# Changing a nanobody against Yarrowia YALI0A08195p

Our target was YALI0A08195p, from Yarrowia: MQFKTLSILTAATAALSAPIEARDAQQYSLQASIGPGATGLKPLQLHGNNIVYGLTQGYSDFRAEDDGDIIKLFAAGYPGLSLDVAQDGELTFKSPPEPKEGFTFKGDGNVQDLEFNGSQEFYSCADKILGPLHPQVVYVKTGDKYECENPVKFTIAATKQ

We began with this nanobody, numbered sequentially along its chain: QVQLVESGGGLVQAGGSLRLSCAASRSNSSIYAMGWYRQAPGKQRELVADIRNGGYTDYADSVKGRFTIARDNAKNTAYLQMNSLKPEDTAVYYCNALSLLPNPSVLWGQGTQVTVSS

Backbone model:
């Protein structure tokens, strides 16, 4: 029964036909806007499981899924990595994905602000050393204090792709 | 070409108020930030106030509590309400805007004289 062996190919063909489902979400570029003017724009980047800025190569796009009142954020091209906020306010990625509640985009048009729990204030701590390229870890202020004495404060511009 | 059109300056007595306006000459959904800098004679230009598309504001310490910046995104217009004006506020006020698309660029207005007399 040589034709029964071909039935295995039919099952594999069904698995290969599965649609790509990640295309219904909106992609964004996220940039730290440090101070007024264009000179302070720094793209947010994936570095390990951290969200950073200040690397000279590489960039990451982000994917947002609107689930009513909640924006679910992911690393674009990495559906297993969702954005998270650590206890100290550090922006990280979580795997397996569990999108952090509280993210929204505020403003109109193609360039908006990222918010977390109503705050548009993000920061970095220049005196913290992450590695040899000194990428800057991105924090959101979640409490009464910063993780350093002289935070570099900024907003995050969200530009639709 | 997008231009910023400023209005609302002039001469006012100390303790008085003025309201500056800055409008983009064309609709531009890519304007991320709008604000004012000021420059007095012989001094460096300094930030006065800035507002992001989402409403986040930043103020110079010297104007906090006296000046309020607001933005109407539908009109691409920012407003600076200046209250309790002091002679030290005398300067040329320059509106600016940061546009992010297609590439980041900074737009500047022509400048508006504000003079506060004692």
């Amino acid at each position: 029964m040589q034709f029964k062996t071909l039935s295995i190919l039919t099952a594999a063909t069904a698995a290969l036909s599965a649609p790509i489902e990640a295309r219904d979400a909106q992609q964004y570029s996220l940039q730290a806007s440090i101070g007024p003017g264009a000179t302070g724009l720094k793209p947010l980047q994936l570095h390990g499981n951290n969200i950073v800025y200040g690397l000279t190569q590489g960039y990451s796009d982000f994917r947002a899924e609107d689930d009513g009142d909640i924006i679910k954020l992911f690393a674009a091209g990495y559906p297993g990595l969702s954005l998270d906020v650590a206890q100290d306010g550090e922006l990280t990625f979580k795997s397996p994905p569990e999108p952090k509640e509280g993210f929204t985009f505020k403003g109109d048009g193609n360039v908006q602000d990222l918010e977390f729990n109503g705050s548009q204030e993000f920061y970095s701590c220049a005196d913290k050393i992450l590695g040899p390229l000194h990428p800057q870890v991105v924090y959101v202020k979640t409490g009464d204090k910063y993780e350093c004495e002289n935070p570099v404060k900024f907003t995050i511009a969200a530009t639709k792709q | 070409q997008v231009q910023l059109v400023e209005s609302g300056g002039g001469l006012v007595q100390a303790g008085g108020s003025l309201r500056l306006s800055c409008a983009a000459s064309r609709s531009n959904s890519s304007i991320y930030a709008m604000g004012w800098y000021r420059q007095a004679p012989g001094k460096q230009r300094e930030l006065v106030a800035d507002i992001r598309n989402g409403g986040y504001t930043d103020y110079a310490d010297s104007v906090k509590g006296r000046f309020t910046i607001a933005r109407d995104n539908a009109k691409n217009t920012a407003y600076l309400q200046m209250n309790s004006l002091k002679p030290e506020d005398t300067a040329v006020y320059y509106c600016n805007a940061l546009s992010l698309l297609p590439n980041p660029s900074v737009l500047w207005g022509q400048g508006t004289q504000v003079t506060v007399s004692s």

Every structure and binding outcome here is a prediction, with no affinity measurement behind it.

## Ser29→Thr, Asp50→Glu and Leu98→Val

Our starting design served as the template, the best design so far. Its Leu98, in CDR3, packed against the target's Ala38 and Leu41. Ser29 in CDR1 only grazed the target, and Asp50 in CDR2 had no steady partner.

Predicted affinity was lower, so the template stayed. Thr29 hydrogen-bonded to the target's Asn110 and Glu50 to its Gly37 backbone, but Val98 no longer reached Leu41. That lost hydrophobic contact may have outweighed the new bonds.

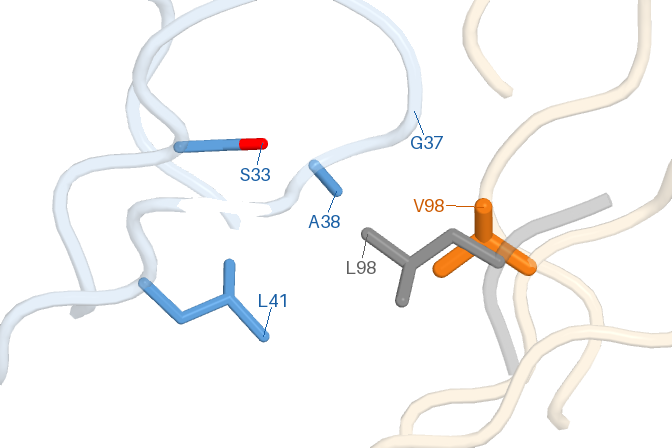
Leu98→Val beside the target's Gly37, Ala38 and Leu41, with the old side chain gray, the new one orange and target residues blue. The close-ups each come from a single predicted structure, whose polar contacts are dashed; a bond that most other predictions lack is treated as absent in the text.

## Asn53→Ile and Pro104→Ala

Asn53, in CDR2, touched the target's Gly107 and hydrogen-bonded to the backbone of its Asp108 and Val111. Pro104, in CDR3, rested on the target's Leu41.

This variant outperformed the template in silico and replaced it. Ile53 packed against the target's Val111 and Gln112, while Ala104 made little contact. Perhaps nonpolar packing was worth more than hydrogen bonds that water could also supply, though neither change was tried alone.

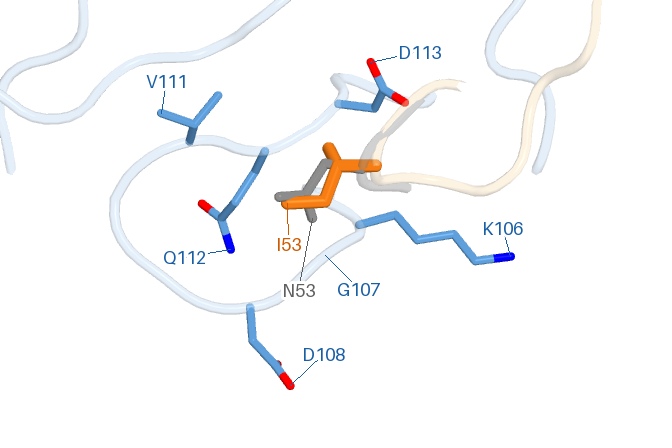
Asn53→Ile near the target's Asp108, Val111 and Gln112.

## Ile53→Asn, Gly54→Ser and Leu101→Gly

Ile53 now lay against the target's Val111 and Gln112. Beside it, the Gly54 backbone hydrogen-bonded to the target's Asp113 and Gln120, and in CDR3, Leu101 covered the target's Asn110, Val111 and Thr159.

The combination was computed to be highly unfavorable. No reliable complex emerged, so we could only suspect the loss of two hydrophobic side chains.

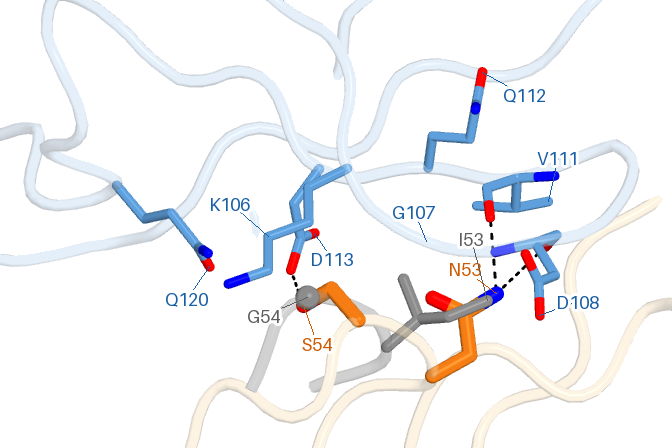
Ile53→Asn and Gly54→Ser with the target's Val111, Gln112, Asp113 and Gln120.

## Arg52→Asn and Leu100→Ala

Arg52, in CDR2, hydrogen-bonded to the target's Thr155, while Leu100, in CDR3, packed on the target's Leu41 and Val111.

Predicted affinity was far lower, and the binder's placement became uncertain. Both replacements were shorter, so lost reach was a plausible cause.

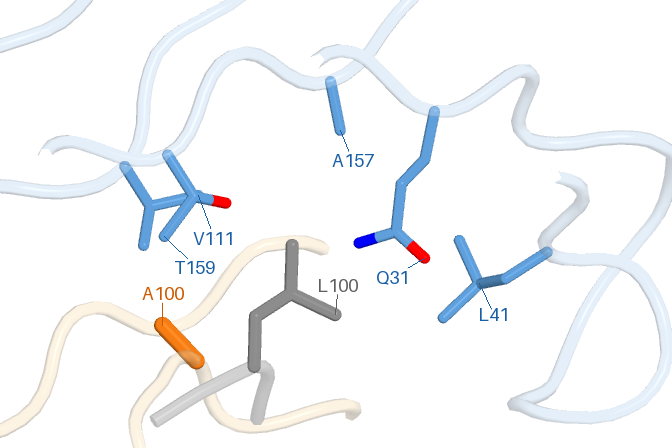
Leu100→Ala, overlaid on the template's pose, near the target's Leu41 and Val111.

## Arg52→Asn and Leu101→Gly

Here the same change at Arg52, partner of the target's Thr155, came with removal of the Leu101 side chain from the target's Asn110, Val111 and Thr159.

The variant badly underperformed in silico. Asn52 bonded to the target's Asp113 instead, the binder's Gly54 lost its own bond to that aspartate, and Gly101 held nothing steadily. One new hydrogen bond apparently could not repay those losses.

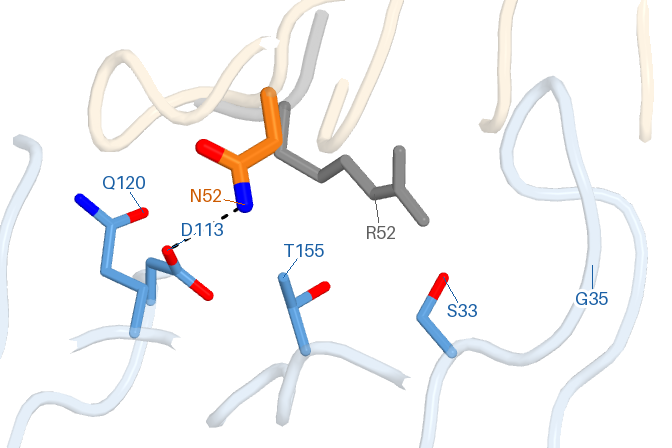
Arg52→Asn among the target's Asp113, Gln120 and Thr155.

## Ser30→Ala, Tyr32→Met and Leu100→Ile

Tyr32, in CDR1, did two jobs: it packed on the target's Ser33, Val111, Asp113 and Ala157, and it hydrogen-bonded to Asp113 and Thr155. The binder's Ser30 brushed Val111, and its Leu100 lay on Leu41 and Val111.

We saw much lower predicted affinity. Ala30 packed on Val111 and Ile100 kept both partners, but Met32 retained only Val111 and Ala157. With no hydroxyl, it made neither hydrogen bond, which was the likeliest cost.

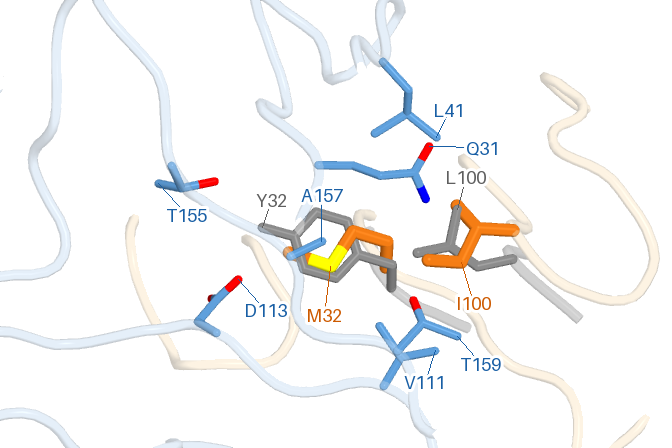
Tyr32→Met and Leu100→Ile facing the target's Leu41, Val111, Asp113, Thr155 and Ala157.

## Tyr32→His, Ile53→Leu and Tyr56→Arg

Tyr32 bonded to the target's Asp113 and Thr155, and Ile53 touched its Val111 and Gln112. Tyr56, in CDR2, lay across the target's Gln120, Glu121 and Thr155, with a backbone bond to Gln120.

These changes were computed to be strongly unfavorable, leaving no trustworthy pose. Histidine is aromatic too, but may have been too short to bond as Tyr32 did; the other changes could equally have contributed.

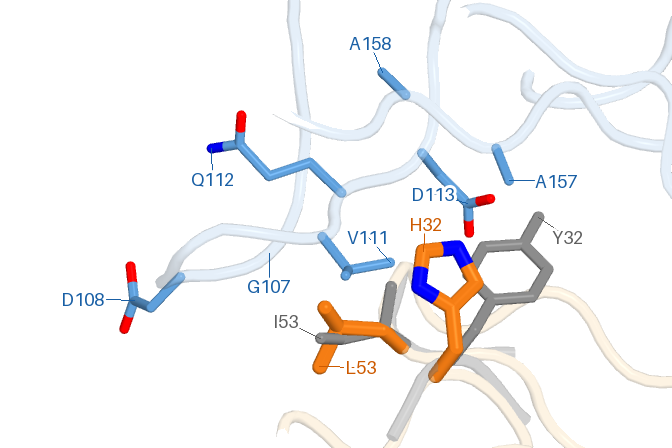
Tyr32→His and Ile53→Leu, placed on the template's pose, by the target's Val111, Gln112, Asp113 and Ala157.

## Arg52→Lys and Gly54→Lys

Arg52 bonded to the target's Thr155, and the Gly54 backbone to its Asp113 and Gln120.

Predicted affinity came out far lower, with no dependable complex. You might expect lysines to suit a nearby aspartate. But lysine lacks arginine's flat, multi-donor tip, and a long side chain at 54 may have crowded a close backbone approach.

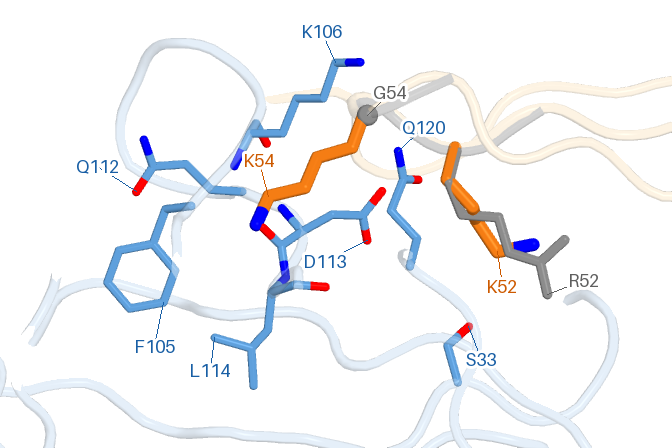
Arg52→Lys and Gly54→Lys, superposed on the template's pose, near the target's Lys106, Asp113 and Gln120.

## Ser30→Arg, Arg52→Gln and Tyr56→Glu

Ser30 only skimmed the target's Val111, whereas Arg52 bonded to its Thr155 and Tyr56 covered its Gln120, Glu121 and Thr155.

In silico, this variant underperformed by a wide margin and found no convincing pose. Removing a positive charge and adding a negative one near the target's Asp113 and Glu121 may have caused repulsion.

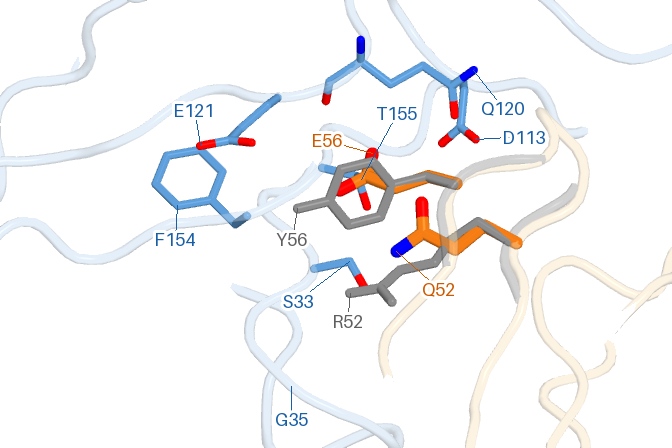
Arg52→Gln and Tyr56→Glu, set on the template's pose, with the target's Asp113, Glu121 and Thr155.

## Ser29→Gly, Ser30→Leu and Tyr32→Val

All three changes fell in CDR1. The serines made glancing contacts around the target's Val111, while Tyr32 packed broadly and bonded to its Asp113 and Thr155.

The result was much lower predicted affinity. The binder shifted: Val32 touched the target's Leu41 and Ala157 without hydrogen bonds, and Leu101 left the target's Asn110 and Val111. Gly29 and Leu30 offered little, suggesting that the tyrosine had helped position the whole binder.

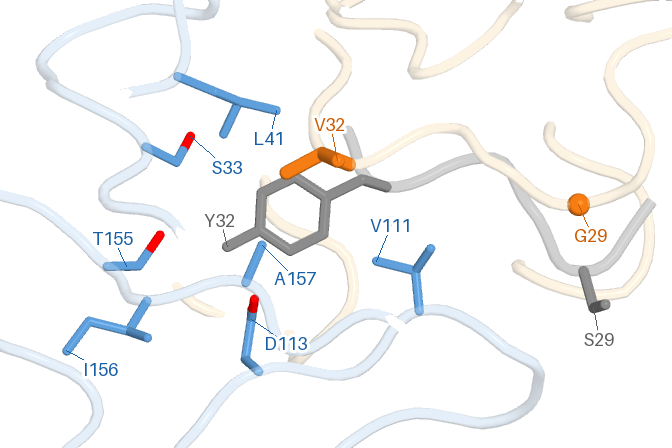
Tyr32→Val and Ser29→Gly, with the target's Leu41, Asp113, Thr155 and Ala157.

## Tyr56→Asp and Leu98→Phe

These residues held different patches, Tyr56 on the target's Gln120, Glu121 and Thr155, and Leu98 on its Gly37, Ala38 and Leu41.

The pair was computed to be very unfavorable, and the pose was unresolved. Aspartate may have repelled Glu121, or phenylalanine may have been too bulky.

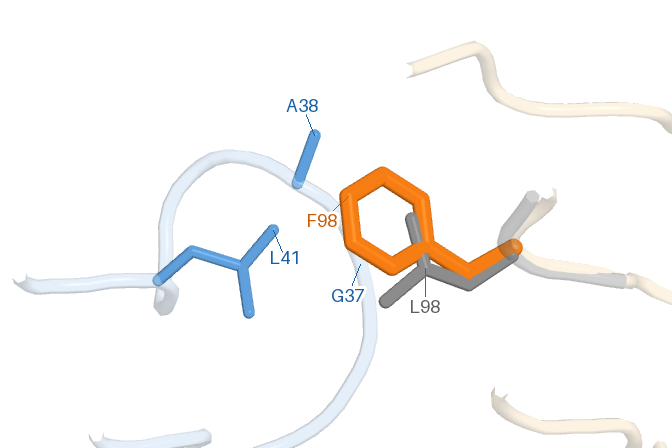
Leu98→Phe, laid over the template's pose, against the target's Gly37, Ala38 and Leu41.

## Leu98→His and Leu100→Phe

Both CDR3 leucines touched the target's Leu41, with Leu98 also on its Gly37 and Ala38, and Leu100 on its Val111.

The variant heavily underperformed the template in silico. Yet His98 bonded to the target's Ala38 backbone and packed on Thr39 and Leu41, and Phe100 added the target's Ala157. The binder's Leu101 did lose Thr159, hinting that the rings displaced the loop, but the contacts hardly explained so large a drop.

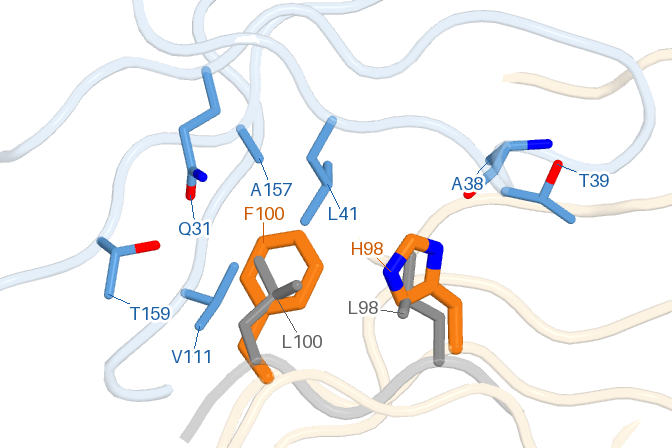
Leu98→His and Leu100→Phe around the target's Ala38, Leu41, Val111 and Ala157.

## Ser30→Met, Ile53→Asp and Leu101→Ile

All three original residues met the target's Val111: Ser30 faintly, Ile53 along with Gln112, and Leu101 along with Asn110 and Thr159.

Predicted affinity was far lower, and no credible arrangement appeared. One suspect was Asp53, which would have put a negative charge against a valine and near the target's Asp108 and Asp113.

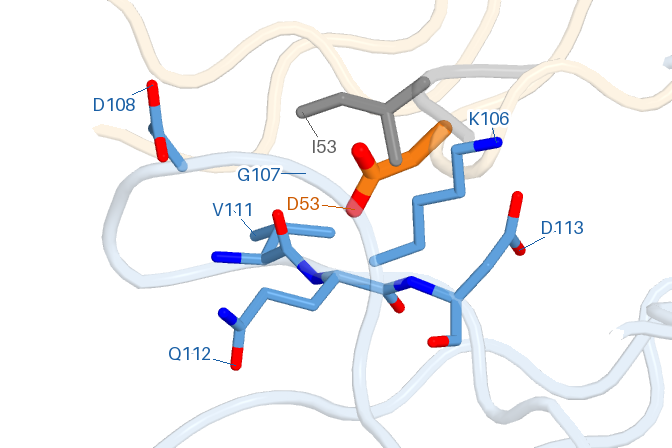
Ile53→Asp, overlaid on the template's pose, amid the target's Asp108, Val111 and Asp113.

## Ile53→Tyr and Ala104→Gly

Ile53 packed on the target's Val111 and Gln112, while Ala104 only grazed its Ala38 and Leu41.

This was computed to be strongly unfavorable. Tyr53 packed on the target's Gly107, Asp108 and Val111 and hydrogen-bonded to Asp108, but left Gln112, and the binder's Leu101 lost the target's Asn110 and Val111. The ring may have nudged the binder aside, or Gly104 may have loosened CDR3.

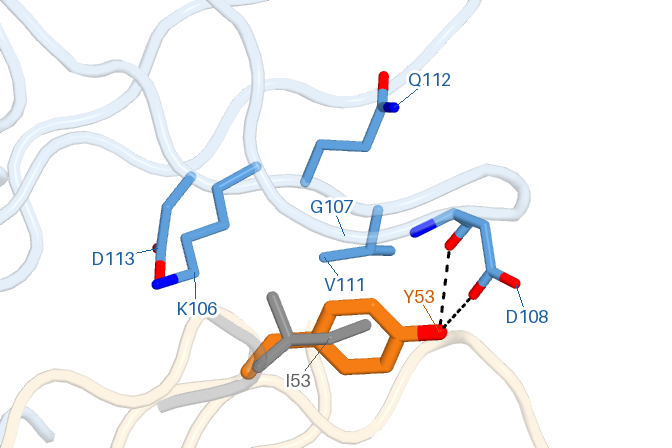
Ile53→Tyr beside the target's Gly107, Asp108 and Val111.

## Ile53→Asn and Gly54→Ser

We returned to Ile53, on the target's Val111 and Gln112, and Gly54, bonded to its Asp113 and Gln120, this time keeping Leu101.

Again predicted affinity was much lower, so these two changes sufficed for a large loss. Asn53 recovered its original bonds to the target's backbone, and Ser54 bonded to Asp113 and Gln120. However, the binder's Tyr32 lost its bond to Thr155, and Tyr56 its backbone bond to Gln120. Even a small side chain at 54 may have disturbed the neighboring network.

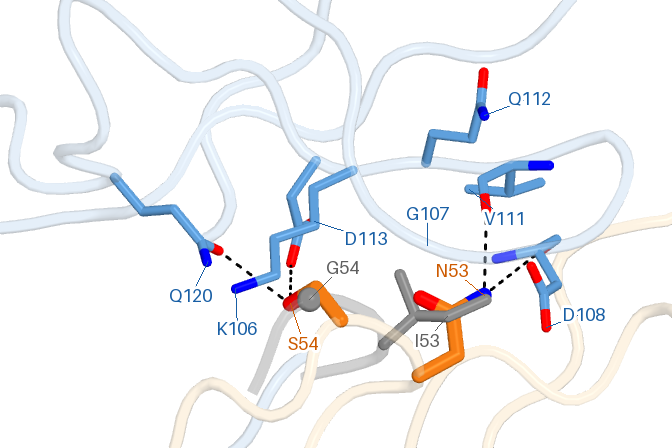
Ile53→Asn and Gly54→Ser near the target's Lys106, Asp108, Val111, Asp113 and Gln120.

## Ser30→Gly, Leu98→Ile and Val106→Asp

Ser30 brushed the target's Val111, Leu98 packed on its Gly37, Ala38 and Leu41, and Val106, in CDR3, touched its Gly37.

Predicted affinity was higher, and this variant became the template. Gly30 remained peripheral and Ile98 kept all three partners. Asp106 packed on Gly37 and Ala38 and hydrogen-bonded to the Ala38 backbone, while the binder's Tyr56 gained a bond to the target's Glu121. A carboxylate suits an exposed backbone amide, so adding that bond while preserving the packing may have helped, though no change was isolated.

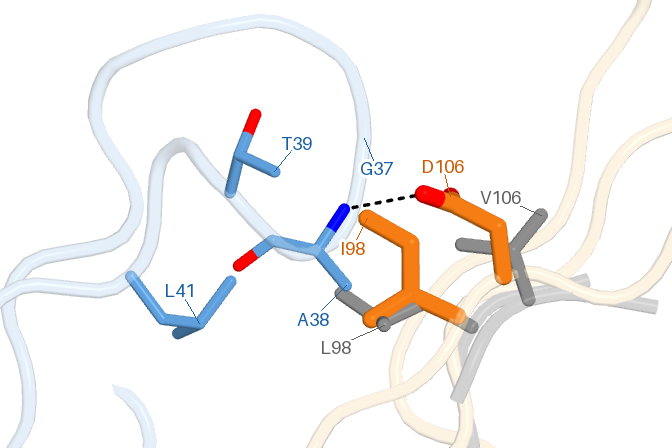
Leu98→Ile and Val106→Asp alongside the target's Gly37, Ala38, Thr39 and Leu41.

## Arg52→Tyr and Gly55→Asp

In this template, Arg52 both packed on and bonded to the target's Thr155. Gly55, also in CDR2, lightly touched the target's Asp113 and Gln120.

The variant greatly underperformed in silico, without a reliable pose, and the template stood. Once more, a positive charge had gone and a negative one had arrived near Asp113, plausibly a poor match.

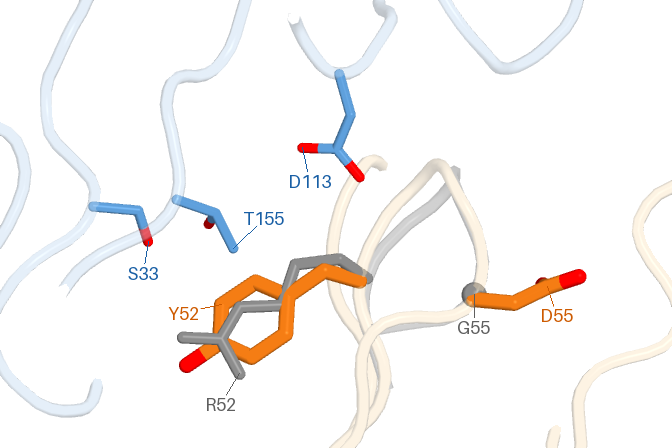
Arg52→Tyr and Gly55→Asp, placed on the template's pose, by the target's Ser33, Asp113 and Thr155.

## What this target wanted

The best design carried Ser30→Gly, Asn53→Ile, Leu98→Ile, Pro104→Ala and Val106→Asp. Its interface was confidently modelled, and its predicted affinity was far higher than at the start.

Its sequence was: QVQLVESGGGLVQAGGSLRLSCAASRSNSGIYAMGWYRQAPGKQRELVADIRIGGYTDYADSVKGRFTIARDNAKNTAYLQMNSLKPEDTAVYYCNAISLLPNASDLWGQGTQVTVSS

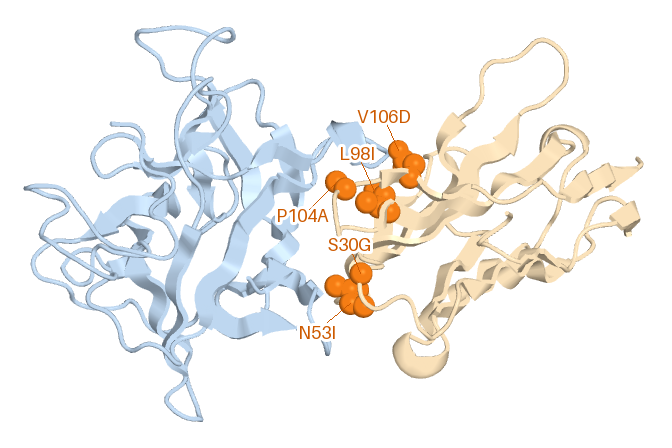
The final complex, with the target pale blue, the binder pale orange and side chains differing from the start as orange spheres.

So what did the predictions favor? Around the target's Asp113, Gln120, Glu121 and Thr155, they favored a polar network: tyrosines at binder positions 32 and 56 to pack and hydrogen-bond, arginine at 52 for reach, and glycine at 54 for a close backbone approach.

Elsewhere they favored medium-sized aliphatic side chains: Ile53 by the target's Gln112, Ile98 on its Ala38 and Leu41, Leu100 on its Leu41 and Val111, and Leu101 on its Asn110 and Thr159. The binder's framework Tyr37 rested on the target's Pro36, and its Asp106 supplied an acceptor for the target's Ala38 backbone.

The predictions argued against acidic residues at binder positions 53, 55 and 56, rings at 53, 98 and 100, and shortening the CDR3 leucines. Because changes always came in groups, these single-position preferences remained inferences. Still, the pattern was consistent: new hydrogen bonds were favored when the established network survived alongside them.